# Shaping an antibody Fv against monomethylamine corrinoid protein 2

The surface covered by the binder on monomethylamine corrinoid protein 2 (mtmC2) of Methanosarcina mazei comprised helices and neighbouring loops, where acidic side chains mingled with polar, basic and hydrophobic ones. All structures and binding effects described here came from computation, and none was measured.

Target sequence: MTNTEIFNKLTNAIVTQDIAGCAKLTQEALDAGISPLDIITKGLSPGMKIIGDKFEAAEIFLPQIMMSGKAMSSAMEILTPELEKTKVEGEEGTGLAITFVAEGDIHDIGHRLVTTMLGANGFDILDLGVDVLNETVIEEAAKRKGQKIILVGSALMTTSMLGQKDLMDRLREENLRDSVKCMFGGAPVSDKWIDEIGADATAENAAEAAKVALNVMK

Starting Fv: VH: QVQLVQSGAEVKKPGASVKVSCKASGYTFTRYYMNWVRQAPGQGLEWIGIIYPSGGSTWLDQKFKDRVTITVDKSTSTAYMELSSLRSEDTAVYYCARLPYRFGSPYAFDIWGQGTLVTVSS VL: EIVLTQSPATLSLSPGERATLSCRASQSVDSYGNSYMNWFQQKPGQPPKLLIHDASNRATGVPSRFSGSGSGTDFTLTISSLEPEDFAVYFCQQYSNWPLTFGGGTKVEIK

Here is the predicted structure of the unmutated complex.
């Protein structure tokens, strides 16, 4: 089976909510010598993009995207240990990524992908999970003042973006703004919004998020 | 139960300022956004701005940005809106309205204050 | 800024009739399979009351004669059989983008 055939099957397993098949194909891809990063970026993530596009177009509904998310999670259980084996240990370190999300099915899937891609690109990870208060993010950043830190959050709706502004305002009030880099994503997040709140960057997807985060942390 | 109680009606002259209060009860004040909306007599609804009570951050409609200050006092669960340099066209009923922002809640103004009439006349 | 245009400005109807209220947005209010459009009812001397959230979901305690539909830029509130208490002003409201905006309202009045 060619690498292209394996990637197409992984994509289809995500799209068709084939949880067990997705896990099996993931292991087969590893056994075939395909890197964990390639499995994610060329097989699994394209499937999640297809599902996301269908959800946005109202062709599918929440139960279907949740089941595709479970298929993705089953693959990530296999891939995460393998990604840890390939983690690069640099002299200056890439830094610590503190990741967090407001609770939600589609946000949680994107959050897990972003967190995984950051870890795979050499970041140490502190995953705060879902429904995270700005106070918690600030507390964790304050504990680690002096470390190379990037905060990574997202929003789905315009009204939830006020929490991003509040986080930036609080970081400035607590004299922590210069101690951290801040990256925000989500459908309503724009370059204009990033400039308005004084954050450092945004990205359109998980793979780009990791690349942007590396660049910001240079 | 859950309610928002606003301060009483005000009569002001042009050029003055007004500060309207909105006292929340029956829920955790810092877990909902607070909004201010006004309605001139016989007119529609006009959104003024929003505050995140936990941290105090605001976003204000550009039409009001130079004249409106929105604040909270977390210890009394009270939101405030101050409008300065009043004009006759600022005559309106001013409402506070809470907005859920956590997953699982409708993103809609589910609880409104009773309204505060501000009359600006010479 | 997203402008919401409601039509008609006034509906003159009798109890028992069907009311159909339109709200058109200047750009799509959809994202991730959700339409970020709400509907409110307002009676004289009262604050607005939430009727419909996210285009089609009735708020708690709202009678089943109220229904919302639509997506993208075109939304409809339907009252299947008007009751005397339904004669009021109805506003649509979007939360897709800042600033949050309301439509101009449709007054439903007794013929």
């Amino acid at each position: 089976m060619t690498n292209t055939e394996i990637f197409n099957k992984l994509t289809n397993a995500i799209v068709t909510q084939d949880i067990a098949g997705c896990a099996k194909l993931t292991q087969e891809a590893l056994d075939a010598g395909i890197s964990p990063l390639d499995i994610i970026t060329k097989g699994l993530s394209p499937g999640m993009k297809i599902i996301g596009d269908k959800f946005e177009a109202a062709e599918i509904f929440l139960p279907q995207i949740m089941m595709s998310g479970k298929a993705m999670s089953s693959a990530m259980e296999i891939l995460t240990p393998e990604l840890e084996k390939t983690k690069v240990e640099g002299e200056e370190g890439t830094g610590l990524a503190i990741t967090f999300v407001a609770e939600g099915d589609i946000h949680d899937i994107g959050h897990r992908l972003v967190t995984t891609m950051l870890g795979a690109n050499g970041f140490d990870i502190l995953d705060l999970g879902v429904d995270v208060l700005n106070e918690t993010v600030i507390e964790e950043a304050a504990k680690r003042k002096g470390q190379k830190i990037i905060l990574v959050g997202s929003a789905l709706m315009t009204t939830s973006m006020l929490g991003q502004k509040d986080l930036m305002d609080r970081l400035r009030e607590e004299n922590l703004r210069d101690s951290v880099k801040c990256m925000f994503g989500g459908a309503p997040v724009s370059d204009k919004w990033i400039d308005e709140i004084g954050a450092d960057a945004t990205a359109e997807n998980a793979a780009e998020a990791a690349k942007v985060a590396l660049n910001v942390m240079k | 139960q859950v309610q928002l109680v606003q301060s009483g009606a005000e009569v002001k002259k042009p050029g003055a300022s007004v500060k309207v209060s909105c006292k929340a009860s029956g829920y955790t004040f810092t877990r909902y956004y607070m909004n201010w909306v006004r309605q001139a007599p016989g007119q529609g609804l006009e959104w003024i701005g929003i505050i995140y009570p936990s941290g105090g951050s605001t976003w204000l409609d550009q039409k009001f940005k130079d004249r409106v200050t929105i604040t909270v006092d977390k210890s009394t669960s009270t939101a405030y809106m101050e409008l300065s340099s009043l004009r006759s066209e600022d005559t309106a009923v001013y409402y506070c309205a809470r907005l859920p922002y956590r997953f699982g809640s409708p993103y809609a103004f589910d609880i409104w204050g009773q309204g505060t009439l501000v009359t600006v006349s010479s | 800024e997203i402008v919401l245009t409601q039509s008609p400005a006034t509906l003159s109807l009798s109890p028992g009739e069907r009311a159909t209220l339109s709200c058109r947005a200047s750009q799509s209010v959809d994202s991730y399979g959700n339409s970020y459009m709400n509907w409110f009812q307002q009676k004289p001397g009262q604050p607005p009351k939430l009727l419909i959230h996210d285009a089609s979901n009735r708020a708690t305690g709202v009678p089943s004669r109220f229904s919302g539909s639509g997506s993208g830029t075109d939304f409809t509130l339907t009252i299947s059989s008007l009751e005397p208490e339904d004669f009021a002003v109805y506003f649509c409201q979007q939360y897709s983008n800042w600033p949050l905006t309301f439509g101009g309202g449709t007054k439903v009045e007794i013929k």

Numbering ran sequentially along each chain. Binder residues are marked VH or VL, and unmarked residues belong to the target. A script chose the mutations, applying each set to the best design so far, termed the parent sequence.

## 1. VH S105R + VL D54Y + VL L100Y

The starting Fv could not be placed reliably on the target, so these residues had no assignable contacts. Mutating them was predicted to be deleterious. Placement remained uncertain, leaving no structural explanation.

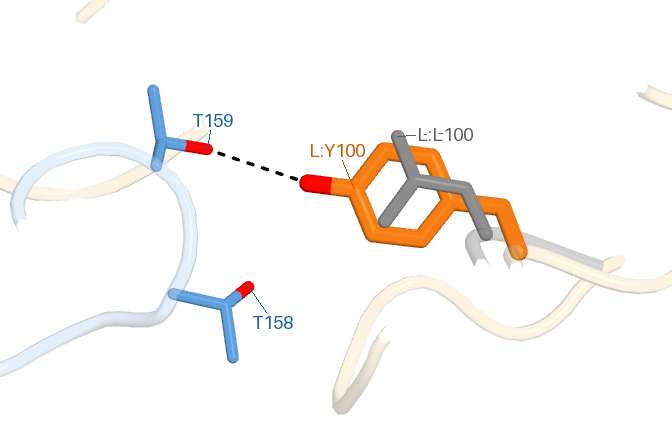
VL L100Y is shown near T158 and T159, with the old side chain gray, the new one orange and target residues blue. Each close-up shows one of several predicted models, with close polar atoms joined by dashes; only those that persist from model to model count as bonds in the text.

## 2. VH Y107F + VL L100Y

Again without known contacts, VH Y107 lost its hydroxyl and VL L100 became aromatic. This design was predicted to bind better and became the parent sequence. A credible pose emerged, with VH F107 against T159 and VL Y100 making no persistent contact. The pairing did not reveal which mutation was responsible.

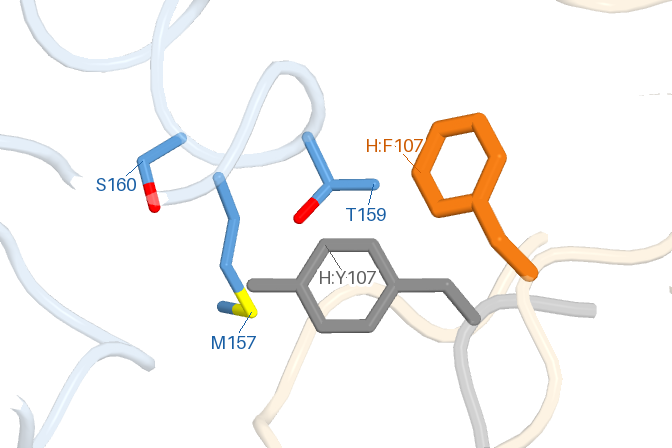
VH Y107F is shown with M157, T159 and S160.

## 3. VH L60Y + VH Y101W + VH F107Y

Framework residue VH L60 had no lasting contact, VH Y101 hydrogen-bonded to E103, and VH F107 rested on T159. The combination was predicted to bind worse. VH W101 lay against E103 and G104 and formed a backbone hydrogen bond to T159, while VL Y36 reached T158. The bond to E103 disappeared, however, a loss that may have outweighed these gains.

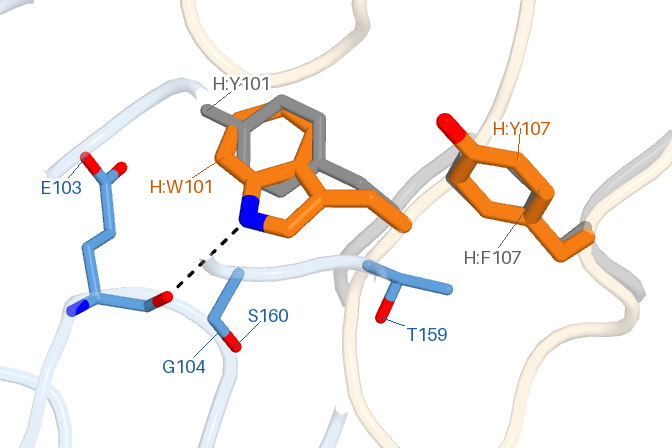
VH Y101W + VH F107Y appear with E103, G104, T159 and S160.

## 4. VH S57R + VH F107Y

In the parent sequence, VH S57 of CDR-H2 hydrogen-bonded to D166 and D169, and VH F107 touched T159. The mutations were predicted to be strongly deleterious, and no reliable pose remained. Although arginine complements aspartate in charge, it probably could not fit where the short serine had approached the helix.

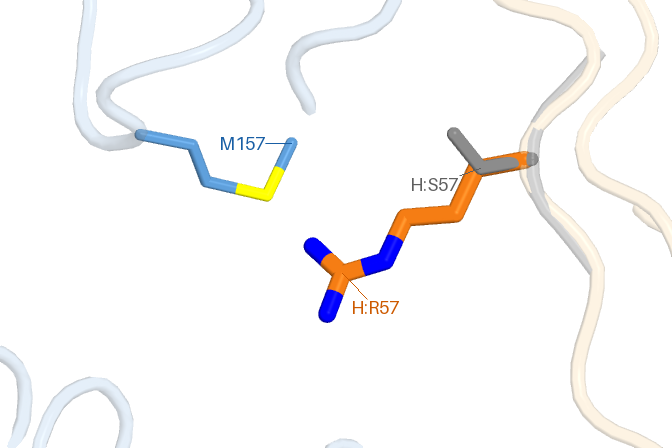
VH S57R is drawn with M157, the old binder overlaid on the new pose.

## 5. VH L60Y + VH F107Y

Tyrosines replaced VH L60, which lacked a steady partner, and VH F107, which met T159. The predicted effect was neutral, and the parent sequence stayed. Neither position changed its contacts. Since design 3 differed only by VH Y101W, the tryptophan accounted for that earlier loss.

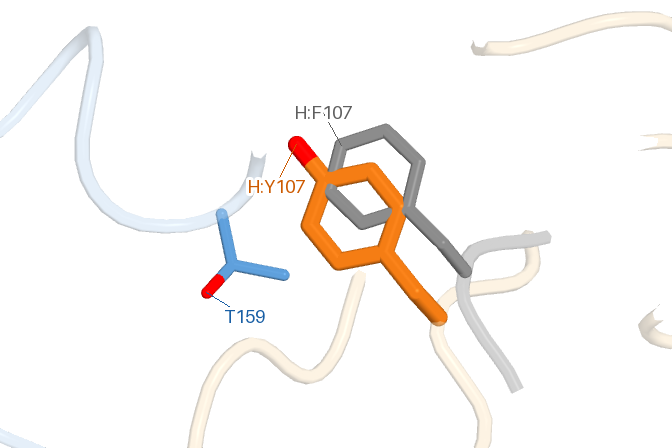
VH F107Y is shown beside T159.

## 6. VH W59Y + VH F107Y

VH W59 had hydrogen-bonded to E196, while VH F107 lay on T159. This pair was predicted to be beneficial and was carried forward. VH Y59 kept the hydrogen bond and also packed against W193 and E196, while VH Y107 stayed on T159. The smaller ring at VH 59 probably fitted better, given that VH F107Y had also featured in neutral design 5.

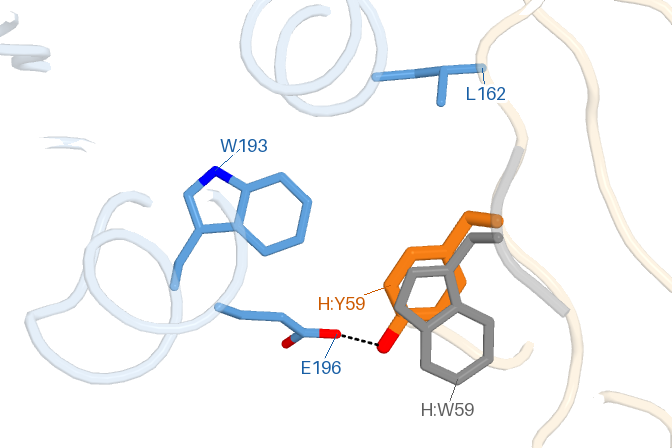
VH W59Y appears with L162, W193 and E196.

## 7. VH S57K + VL Y32V + VL N34M

Beforehand, VH S57 bonded to D166 and D169, VL Y32 touched F55 and A187 with a backbone hydrogen bond to E56, and VL N34 had no steady partner. Much worse binding was predicted, and the Fv could no longer be confidently positioned. As in design 4, a long basic residue at VH 57 was suspect, although losing the VL Y32 ring could also have contributed.

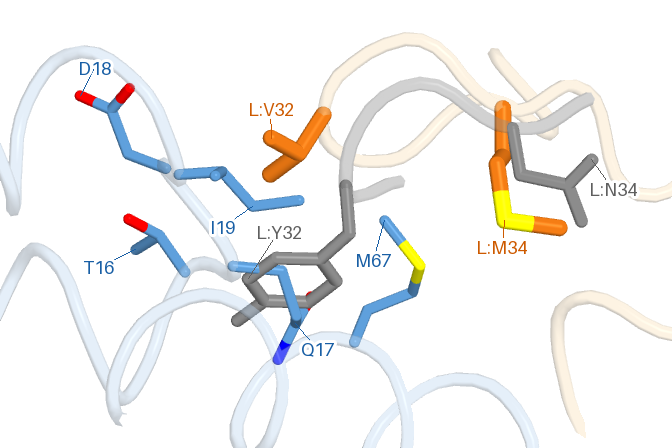
VL Y32V + VL N34M are drawn with T16, Q17, D18, I19 and M67, the old binder overlaid on the new pose.

## 8. VH Y33L + VL Y32W

VH Y33 had hydrogen-bonded to the T159 backbone and leaned on L162, while VL Y32 contacted F55, E56 and A187. The design was predicted to bind worse. VH L33 touched T159 and L162 but lacked a hydroxyl for the bond, and VL W32 additionally reached L156. Despite gains elsewhere, including a salt bridge from VH K74 to E135, VH Y52 and VH Y101 lost their bonds to E103. The lost hydrogen bonds plausibly explained the decline, though neither mutation was tested alone.

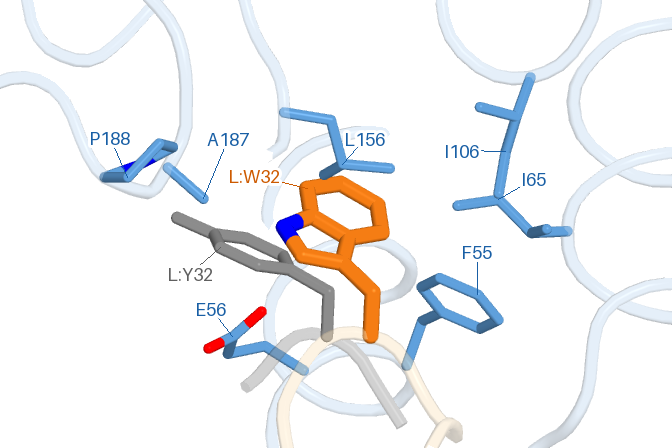
VL Y32W is shown with target residues including F55, E56, L156 and A187.

## 9. VL N34K + VL S35T + VL W98Y

VL N34 and VL S35 made no persistent contact, whereas VL W98 lay against L162 and W193. Predicted to be beneficial, these mutations defined the next parent sequence. VL K34 grazed E56, VL T35 remained unengaged, VL Y98 kept only W193, and VL Y36 gained T158. A subtle loop adjustment or added positive charge near E56 might have helped, but no single cause was established.

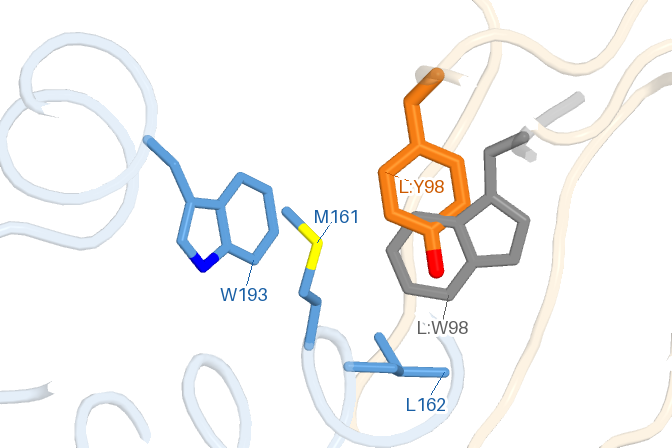
VL W98Y appears with M161, L162 and W193.

## 10. VL S31N + VL K34R + VL Q93H

Of these residues, only VL K34 had reached the target, brushing E56. The design was predicted to be neutral and was not retained. VL N31 met T158, A187 and P188, VL R34 formed a salt bridge with E56, and VH Y107 shifted from T159 to M157. The cost of stripping water from polar groups may have offset the new contacts.

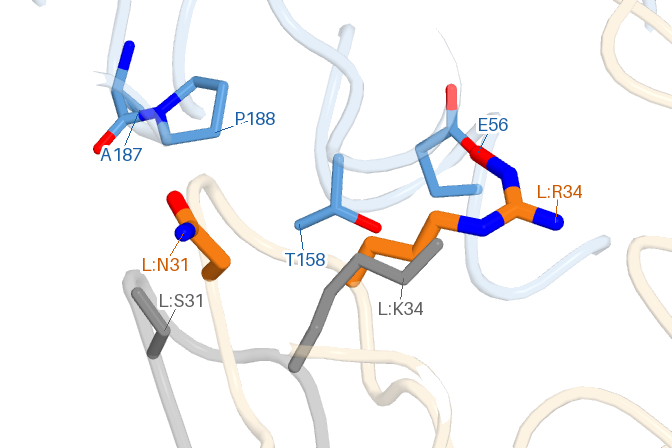
VL S31N + VL K34R are shown with E56, T158, A187 and P188.

## 11. VL S31N + VL Q93L

Neither VL S31 nor VL Q93 had a lasting target partner. Predicted binding was essentially unchanged, so the parent sequence stood. VL N31 lay against T158 and A187 and hydrogen-bonded to the latter's backbone, while CDR-H2 gained bonds to R170. Meanwhile VH F103 left H107 and VH Y107 left T159, suggesting an even exchange.

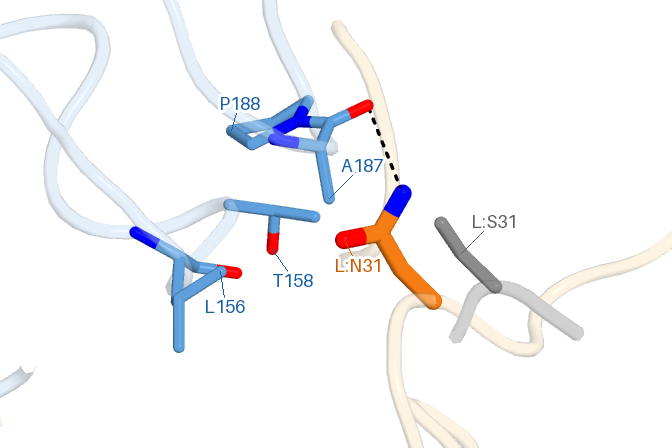
VL S31N is drawn with L156, T158, A187 and P188, the old binder overlaid on the new pose.

## 12. VH G104D + VL T35S + VL Q93L

None of the replaced residues had engaged the target steadily. The set was predicted to be neutral and was left behind. The new side chains also stayed unengaged, which probably explained their tolerance. Elsewhere, VH Y101 lost its bond to E103, perhaps compensated by new packing around T159 and G163.

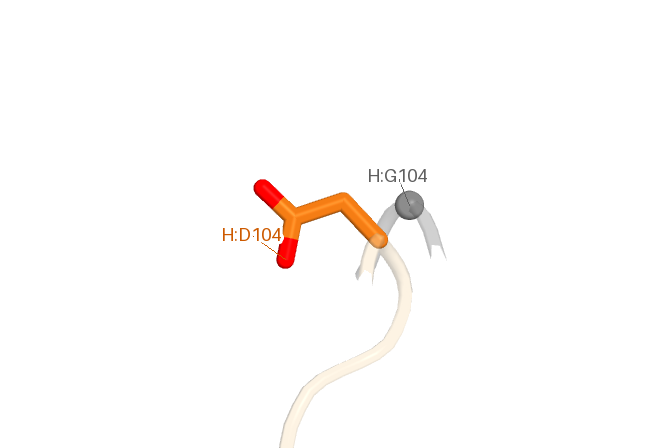
VH G104D is shown with no target residue near enough to draw.

## 13. VL S31N

VL S31, which lacked a steady contact, was mutated alone. The prediction was neutral, and serine was kept. VL N31 merely skimmed T158, suggesting that its fuller contacts in designs 10 and 11 depended on context.

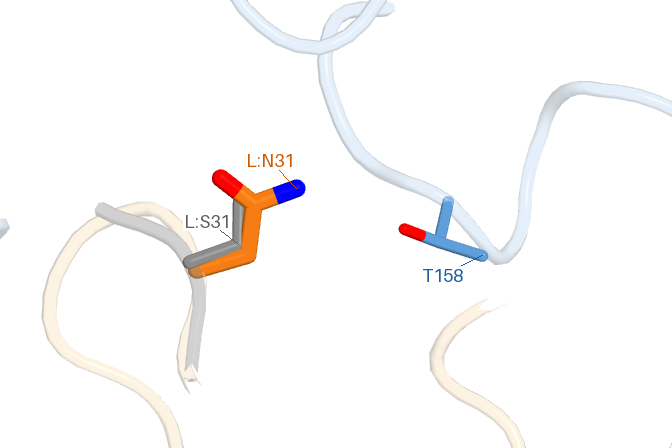
VL S31N is drawn with T158, the old binder overlaid on the new pose.

## 14. VL K34R + VL Q93L

VL K34 had lightly touched E56, and VL Q93 had no regular partner. This design was predicted to bind about as well as the parent sequence, which was retained. VL R34 only grazed M157, and VL L93 made no steady contact. The salt bridge of design 10 did not recur, implying that it was not a dependable anchor.

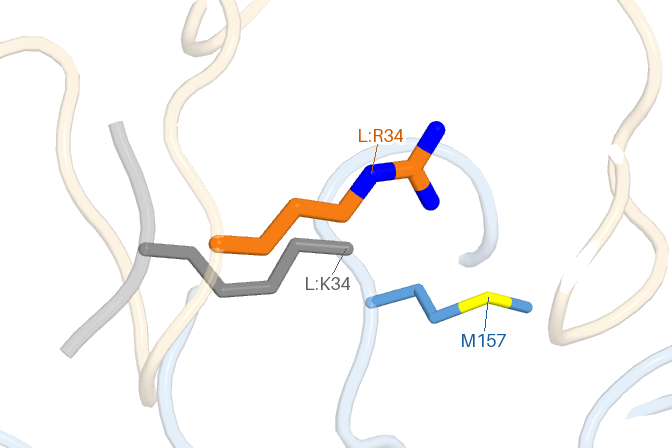
VL K34R is drawn with M157, the old binder overlaid on the new pose.

## The resulting interface

Design 9 was the best overall and was predicted to bind far better than the starting Fv, with moderate confidence in its modelled interface. It carried VH W59Y + VL N34K + VL S35T + VL W98Y + VL L100Y.

Final sequence: VH: QVQLVQSGAEVKKPGASVKVSCKASGYTFTRYYMNWVRQAPGQGLEWIGIIYPSGGSTYLDQKFKDRVTITVDKSTSTAYMELSSLRSEDTAVYYCARLPYRFGSPYAFDIWGQGTLVTVSS VL: EIVLTQSPATLSLSPGERATLSCRASQSVDSYGKTYMNWFQQKPGQPPKLLIHDASNRATGVPSRFSGSGSGTDFTLTISSLEPEDFAVYFCQQYSNYPYTFGGGTKVEIK

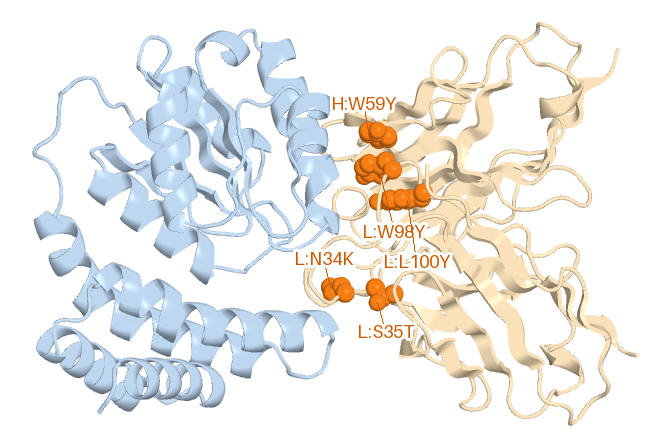
The whole final complex is shown with the target pale blue, the binder pale orange and side chains differing from the start as orange spheres.

The predictions favored a tyrosine-rich surface that combined packing with hydrogen bonding: VH Y33 at the T159 backbone, VH Y52 and VH Y101 at E103, and VH Y59 at W193 and E196. They also favored a small hydroxyl side chain at VH 57, facing D166 and D169. VH R102 supplied salt bridges to E103 and D131, VH F103 covered F55, I106 and H107, and VH I50 met L162, although none of these was varied. VH 107 accommodated phenylalanine or tyrosine, while VL Y32, VL Y36 and VL Y98 added aromatic packing.

The predictions disfavored tryptophan at VH 101 and, with less certain attribution, long basic residues at VH 57 and aliphatic replacements of VH Y33 or VL Y32. Extra contacts from VL N31 or VL R34 brought no predicted advantage, so preserving the close-fitting hydrogen bonds of VH appeared more valuable than enlarging the interface.